# Substitutions in a minibinder for a histidine kinase domain

The target is a signal transduction histidine kinase dimerisation/phosphoacceptor domain-containing protein from Candidatus Marinimicrobia.

Target sequence: MNNSSKSEENSISAEEHVSFVKLAQKVSHDLNNILFPILTGSELILENQSDKELIRECASDINEAVEKAIKILNDFIAKTQSITTKRNL

Starting binder sequence: MEIEVKIRKSNGIIHIQIFFFDLSDELLEEVKEAKEKFASPNYSIRLKTMQDPAMLLFEGSLSKAELVKESAKEVVKIMRALN

This is the structural model for those sequences.
């Protein structure tokens, strides 16, 4: 009674688990790649506070990186919502 | 592995950031070896890492800019050859 039904549910749940883990790993990797230049750019600004041209360039790079981070998070939210919708159908 | 280089010259200083993305543990050791190989009293090199990305920061007087740039180019060349 329970083995066949539980095995099928576990198989579906395991597939969903693997998919979510892969998504989470990609989001973490992409965010780290975005956050690292933000960190190092902000460190250059802090070390060179009288250098307006350097500050402007680093701040511009940080702004672009923040926009990418926002997109990564929005895509992540959309993908998790897609998983929820498929489950309710 | 992906390599990006940013060169900034301002206020009498040259700053060169070499970013390495998607480094294996083996390639990170090569970055550390390159940092030691290109150590010089004519400029500073600092290594920063965060999980798998790494960055070498070369800083020197603008009067030494050609020397700093050539050293940074050699590091990039070595690392690209390993890729």
């Amino acid at each position: 009674m329970n083995n066949s039904s539980k095995s099928e549910e576990n198989s579906i749940s395991a597939e969903e688990h693997v998919s979510f883990v892969k998504l989470a790993q990609k989001v973490s990797h992409d965010l780290n790649n975005i956050l690292f230049p933000i960190l190092t750019g902000s460190e250059l600004i802090l070390e060179n506070q009288s250098d307006k041209e350097l500050i402007r360039e680093c701040a511009s790079d940080i702004n672009e990186a923040v926009e990418k981070a926002i997109k990564i998070l929005n895509d992540f939210i959309a993908k998790t919502q897609s998983i929820t919708t498929k489950r309710n159908l | 592995m992906e390599i990006e280089v940013k060169i900034r010259k301002s206020n009498g200083i040259i700053h060169i950031q070499i970013f390495f993305f998607d480094l294996s543990d083996e390639l990170l050791e090569e970055v550390k070896e390159a940092k030691e190989k290109f150590a010089s009293p004519n400029y500073s090199i600092r290594l920063k890492t965060m999980q798998d990305p790494a960055m070498l920061l070369f800083e020197g007087s603008l009067s030494k800019a050609e020397l700093v740039k050539e050293s940074a180019k050699e590091v990039v060349k070595i690392m690209r050859a390993l890729n």

However plausible they seem, all structures and binding effects here are predictions, not measurements.

1. How do F19Y, P53I and M55R change binding, given that all three original strand residues touch the target's F36, with F19 also reaching P37 and M55 reaching T40? They are predicted to erode it sharply, so the starting design remains the current lead. No reliable binding mode emerges, perhaps because a hydroxyl and a charge intrude on a largely nonpolar patch.

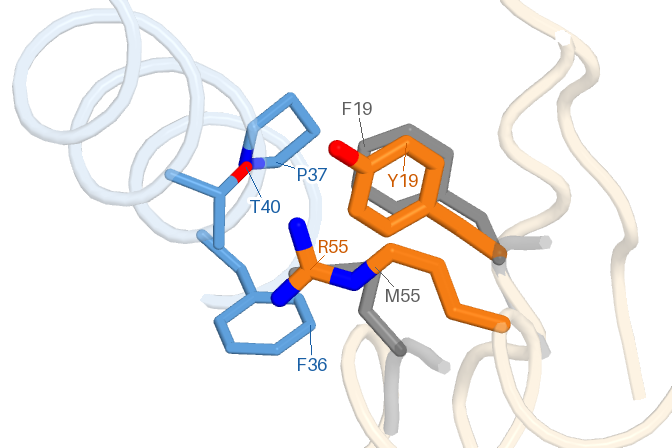
F19Y and M55R are overlaid on the earlier pose near target F36, P37 and T40, with old side chains gray, new ones orange and target residues blue. Only one of the repeated predictions is pictured each time, with dashes for its possible hydrogen bonds; the discussion ignores those that don't recur across predictions.

2. Would you expect R8N, F19M and R46H to loosen the hold, when the two arginines form salt bridges with target D61 and E47, and F19 rests on target F36 and P37? Yes, the modelled hold loosens greatly, and the variant is dropped. Its placement is uncertain, but shorter, largely neutral side chains would probably forfeit both salt bridges.

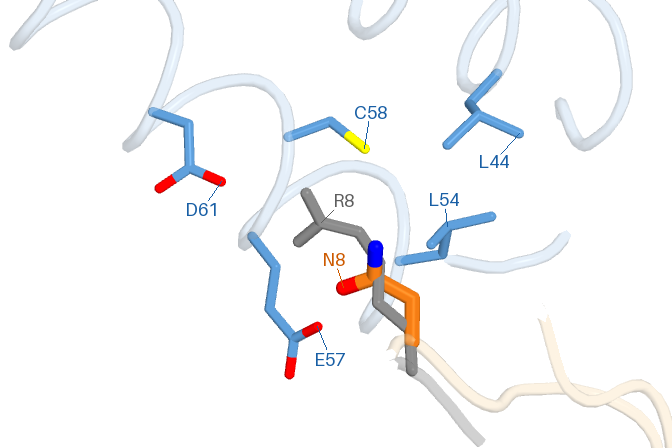
R8N is overlaid on the earlier pose near target L54, C58 and D61.

3. Could E2S, L57M and K77E weaken the interaction, with only L57, on the fourth strand, steadily touching the target, at L44? Unlikely; they should strengthen it, and this variant becomes the current lead. M57 keeps the L44 contact, binder S10 and F19 gain target E53 and T40, and binder H15 and Q17 ease away. Binder E59 no longer sits near the like-charged target E47, which may help, though no single substitution can be credited.

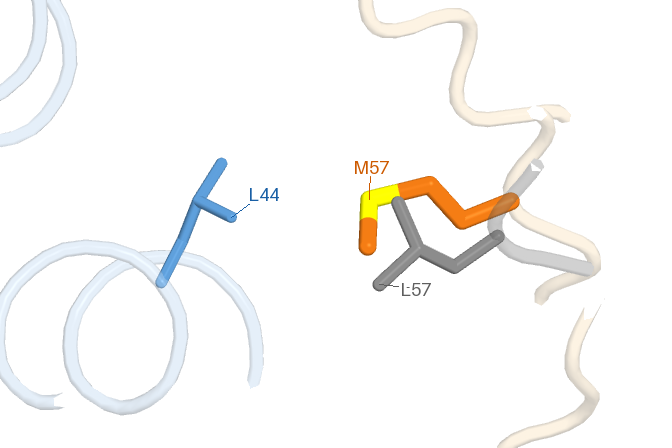
L57M is shown beside target L44.

4. What do F19W, F21V and D22N do to binding, where the second-strand phenylalanines together cover target N33, F36, P37 and T40, and loop residue D22 hydrogen-bonds to target H29? Predicted binding falls steeply, and the current lead stands. The complex is too uncertain to read, but enlarging one ring and removing its neighbor may spoil the fit.

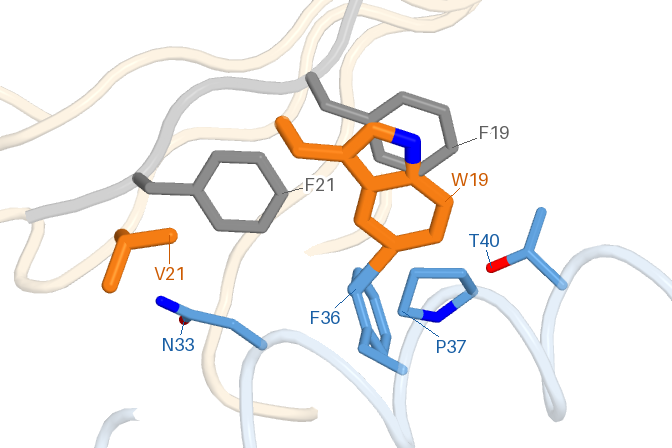
F19W and F21V are shown with target N33, F36, P37 and T40.

5. Would S10N and K48E loosen the hold, given that S10 hydrogen-bonds to target D51, while K48 pairs with target E43 and lies along F36 and L39? Yes, the computed hold is far looser, so neither is kept. No dependable pose results; a glutamate facing E43 would likely turn attraction into repulsion.

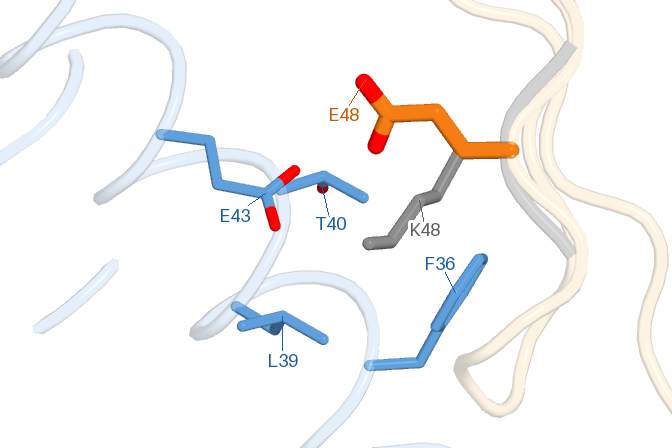
K48E is overlaid on the earlier pose near target F36, L39 and E43.

6. Could K48R and A54L weaken the interaction, replacing the third-strand lysine paired with target E43 and an alanine that just grazes target F36? Yes, they likely weaken it greatly, and both are discarded. The binder has no trustworthy placement. Arginine preserves the charge, so added bulk at either position may be the trouble.

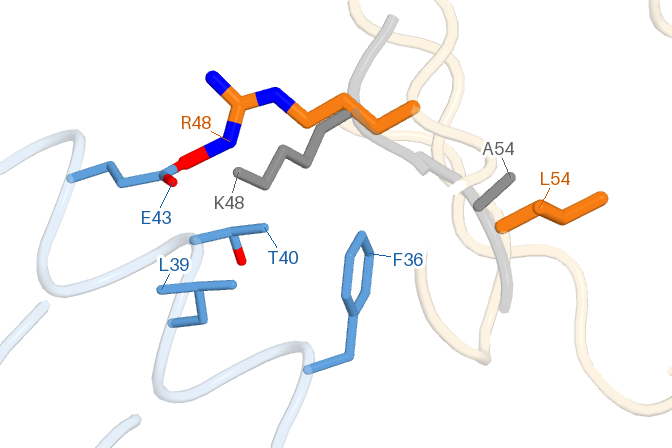
K48R and A54L are shown with target F36, L39 and E43.

7. How is binding affected by R8Q, S10T and T49S, when R8 meets target L54, C58 and D61, S10 meets target D51 and E53, and T49 only brushes target F36? It is predicted to drop sharply, leaving the current lead in place. The new contacts cannot be trusted, but glutamine, like asparagine earlier, lacks the charge to pair with D61.

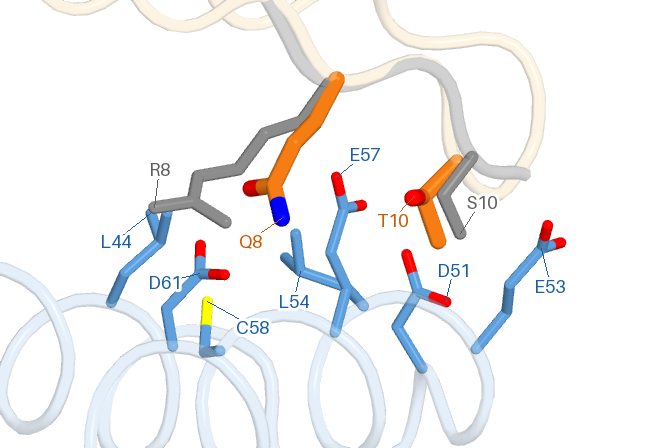
R8Q and S10T are overlaid on the earlier pose near target D51, L54 and D61.

8. Would you expect L27Q in the first helix and S44T in the third strand to loosen the hold, when neither original residue steadily touches the target? No, the modelled hold tightens, and both join the current lead. The new residues also lack steady contacts, so the interface does not explain the gain. Threonine's preference for strands might steady the fold.

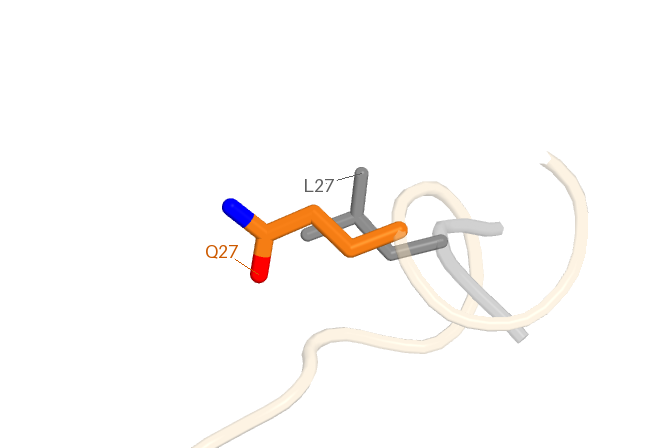
L27Q is shown with no target residue close enough to draw.

9. Could Q17M, F21Y and M55H weaken the interaction, where Q17 skims target T40 and L44, F21 sits against target N33 and P37, and M55 covers target F36 and T40? Yes, a large loss is predicted, and the variant is set aside. No convincing complex forms in the model. The side chains at binder positions 21 and 55 may fit poorly in shape or polarity.

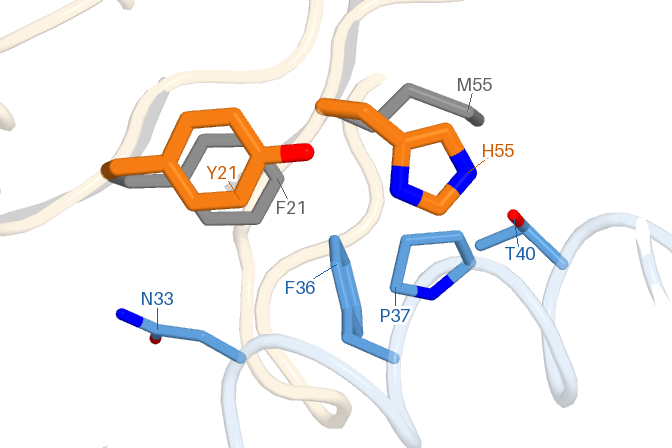
M55H and F21Y are overlaid on the earlier pose near target N33, F36, P37 and T40.

10. What happens to binding with F19L and F21A, which replace the two rings lying along the target helix from N33 to T40? Computed binding erodes badly, so the current lead keeps its rings. The pose becomes uncertain. Both replacements are nonpolar but smaller, suggesting that hydrophobicity alone is not enough here.

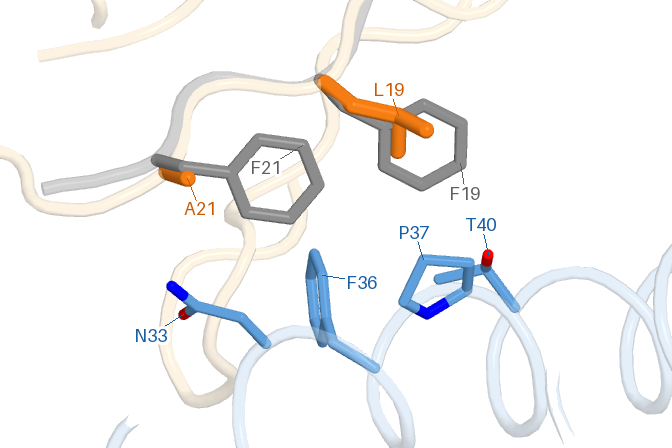
F19L and F21A are overlaid on the earlier pose near target N33, F36, P37 and T40.

11. Would F21Q, D22G and M50H loosen the hold, given that F21 touches target N33 and P37, D22 bonds to target H29, and M50 leans on target F36? Yes, the predicted hold is much looser, and none is carried forward. The binder finds no clear seat, plausibly because two nonpolar contacts turn polar and a hydrogen-bonding side chain disappears.

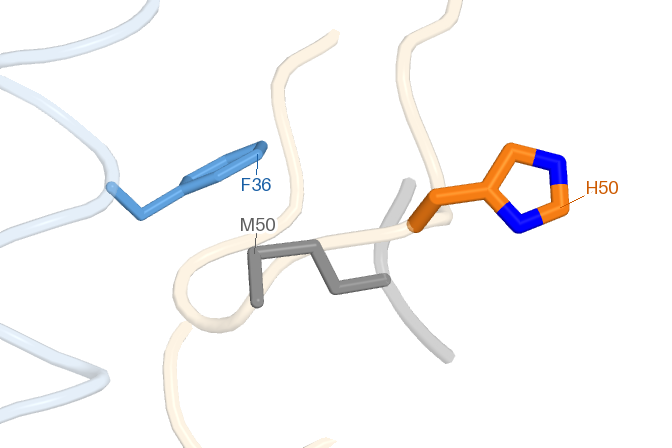
M50H is overlaid on the earlier pose beside target F36.

12. Could S10A and M50F weaken the interaction, when S10 hydrogen-bonds to target D51 from the first strand and M50 touches target F36 from the third? Yes, they likely weaken it considerably, and the current lead is unchanged. A10 touches target E53 and L54, F50 reaches target F36 and L39, and binder N11 and H15 gain contacts too. The extra packing may fail to repay the lost hydrogen bond, though F50 could also be responsible.

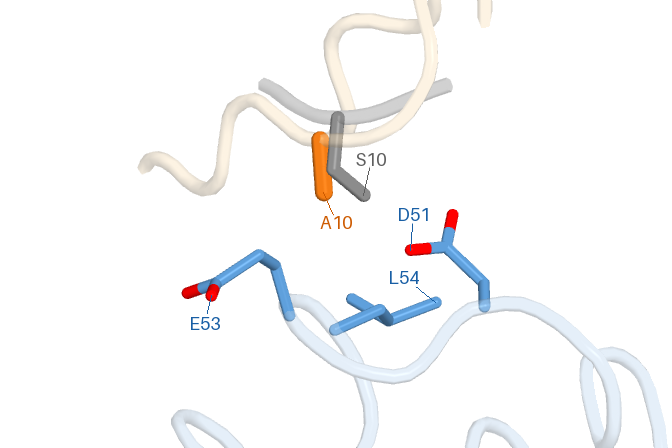
S10A is shown with target D51, E53 and L54.

13. How do F19M, F21A and M55F alter binding, given that the original trio covers target N33, F36, P37 and T40? They are predicted to erode it severely, and the variant is dropped. With no credible pose to inspect, one inference is that a ring at binder position 55 cannot make up for those removed from the second strand.

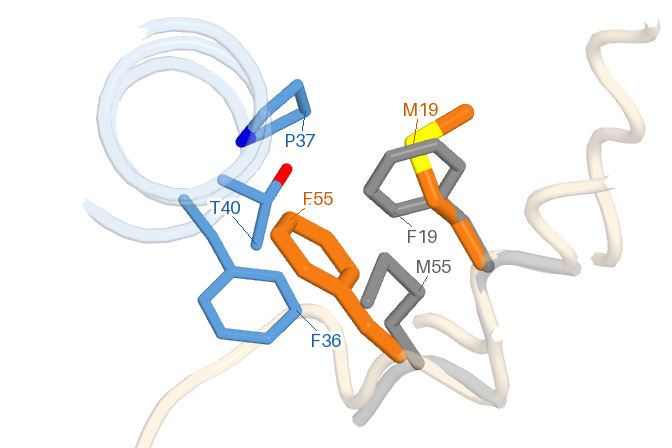
M55F and F19M are overlaid on the earlier pose near target F36, P37 and T40.

14. Would you expect S10A, D22Y and M57N to loosen the hold, where S10 and D22 hydrogen-bond to target D51 and H29, and M57 rests on target L44? Yes, it loosens greatly in the model, so the current lead stays. A10 now touches target N48, Y22 hydrogen-bonds to target D30 and N33, and N57 has no steady partner. The new bonds apparently do not offset losing the three original contacts.

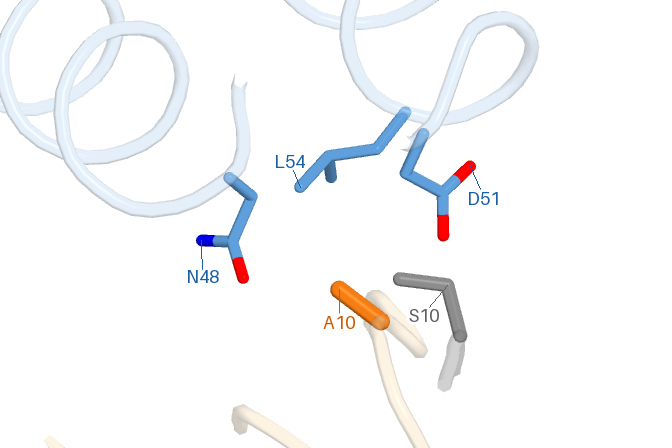
S10A is shown near target N48, D51 and L54, with the old binder overlaid on the new pose.

15. Could N11L, K48R and M50Y weaken the interaction, when loop residue N11 grazes target D51, K48 pairs with target E43, and both K48 and M50 touch target F36? Yes, the expected loss is large, and all three are discarded. The placement is again unreliable. Two bulkier side chains may crowd the space around F36.

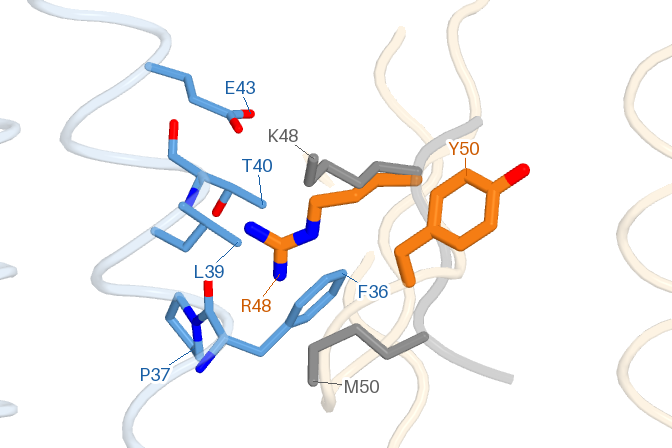
K48R and M50Y are overlaid on the earlier pose near target F36, L39 and E43.

16. What do H15R and P53L do to binding, when H15 only skims target L44, N48 and L54, and P53 touches target F36? They boost predicted binding, and both are kept. R15 hydrogen-bonds to target N48, and L53 spreads over target N32, N33 and F36. Binder Q51 gains a hydrogen bond to target N32, while binder R8 leaves target C58. Longer reach may help at both sites; isoleucine at position 53 fared poorly earlier, but alongside two other substitutions.

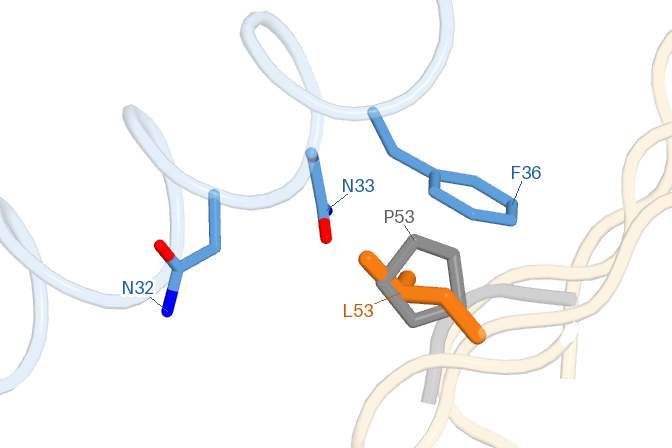
P53L is shown with target N32, N33 and F36.

The best design overall carries E2S, H15R, L27Q, S44T, P53L, L57M and K77E. It is predicted to bind far better than the start, with a confidently modelled interface.

Final binder sequence: MSIEVKIRKSNGIIRIQIFFFDLSDEQLEEVKEAKEKFASPNYTIRLKTMQDLAMLMFEGSLSKAELVKESAKEVVEIMRALN

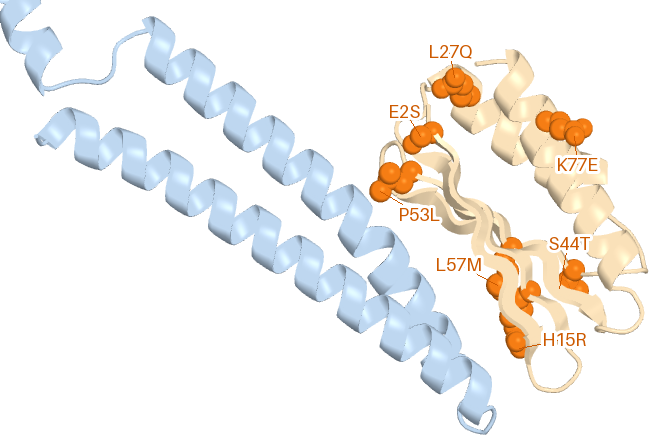
The final complex shows the target in pale blue and the binder in pale orange, with side chains that differ from the start as orange spheres.

What does this target want from a binder? The predictions favor a sheet with a nonpolar center: binder F19, F21, M50, L53 and M55 cover the target helix around F36, and M57 meets target L44. They favor positive side chains facing the target's acids, with binder K6 and R8 at D61, R46 at E47, and K48 at E43. Hydrogen bonds complete the rim, from binder S10, R15, D22 and Q51 to target D51, N48, H29 and N32, respectively.

The predictions argue against resizing the two phenylalanines, making the center more polar, removing or reversing the positive charges, adding bulk at binder positions 48 and 50, and replacing S10 or D22. Because every variant combines substitutions, these preferences remain inferences for any single position.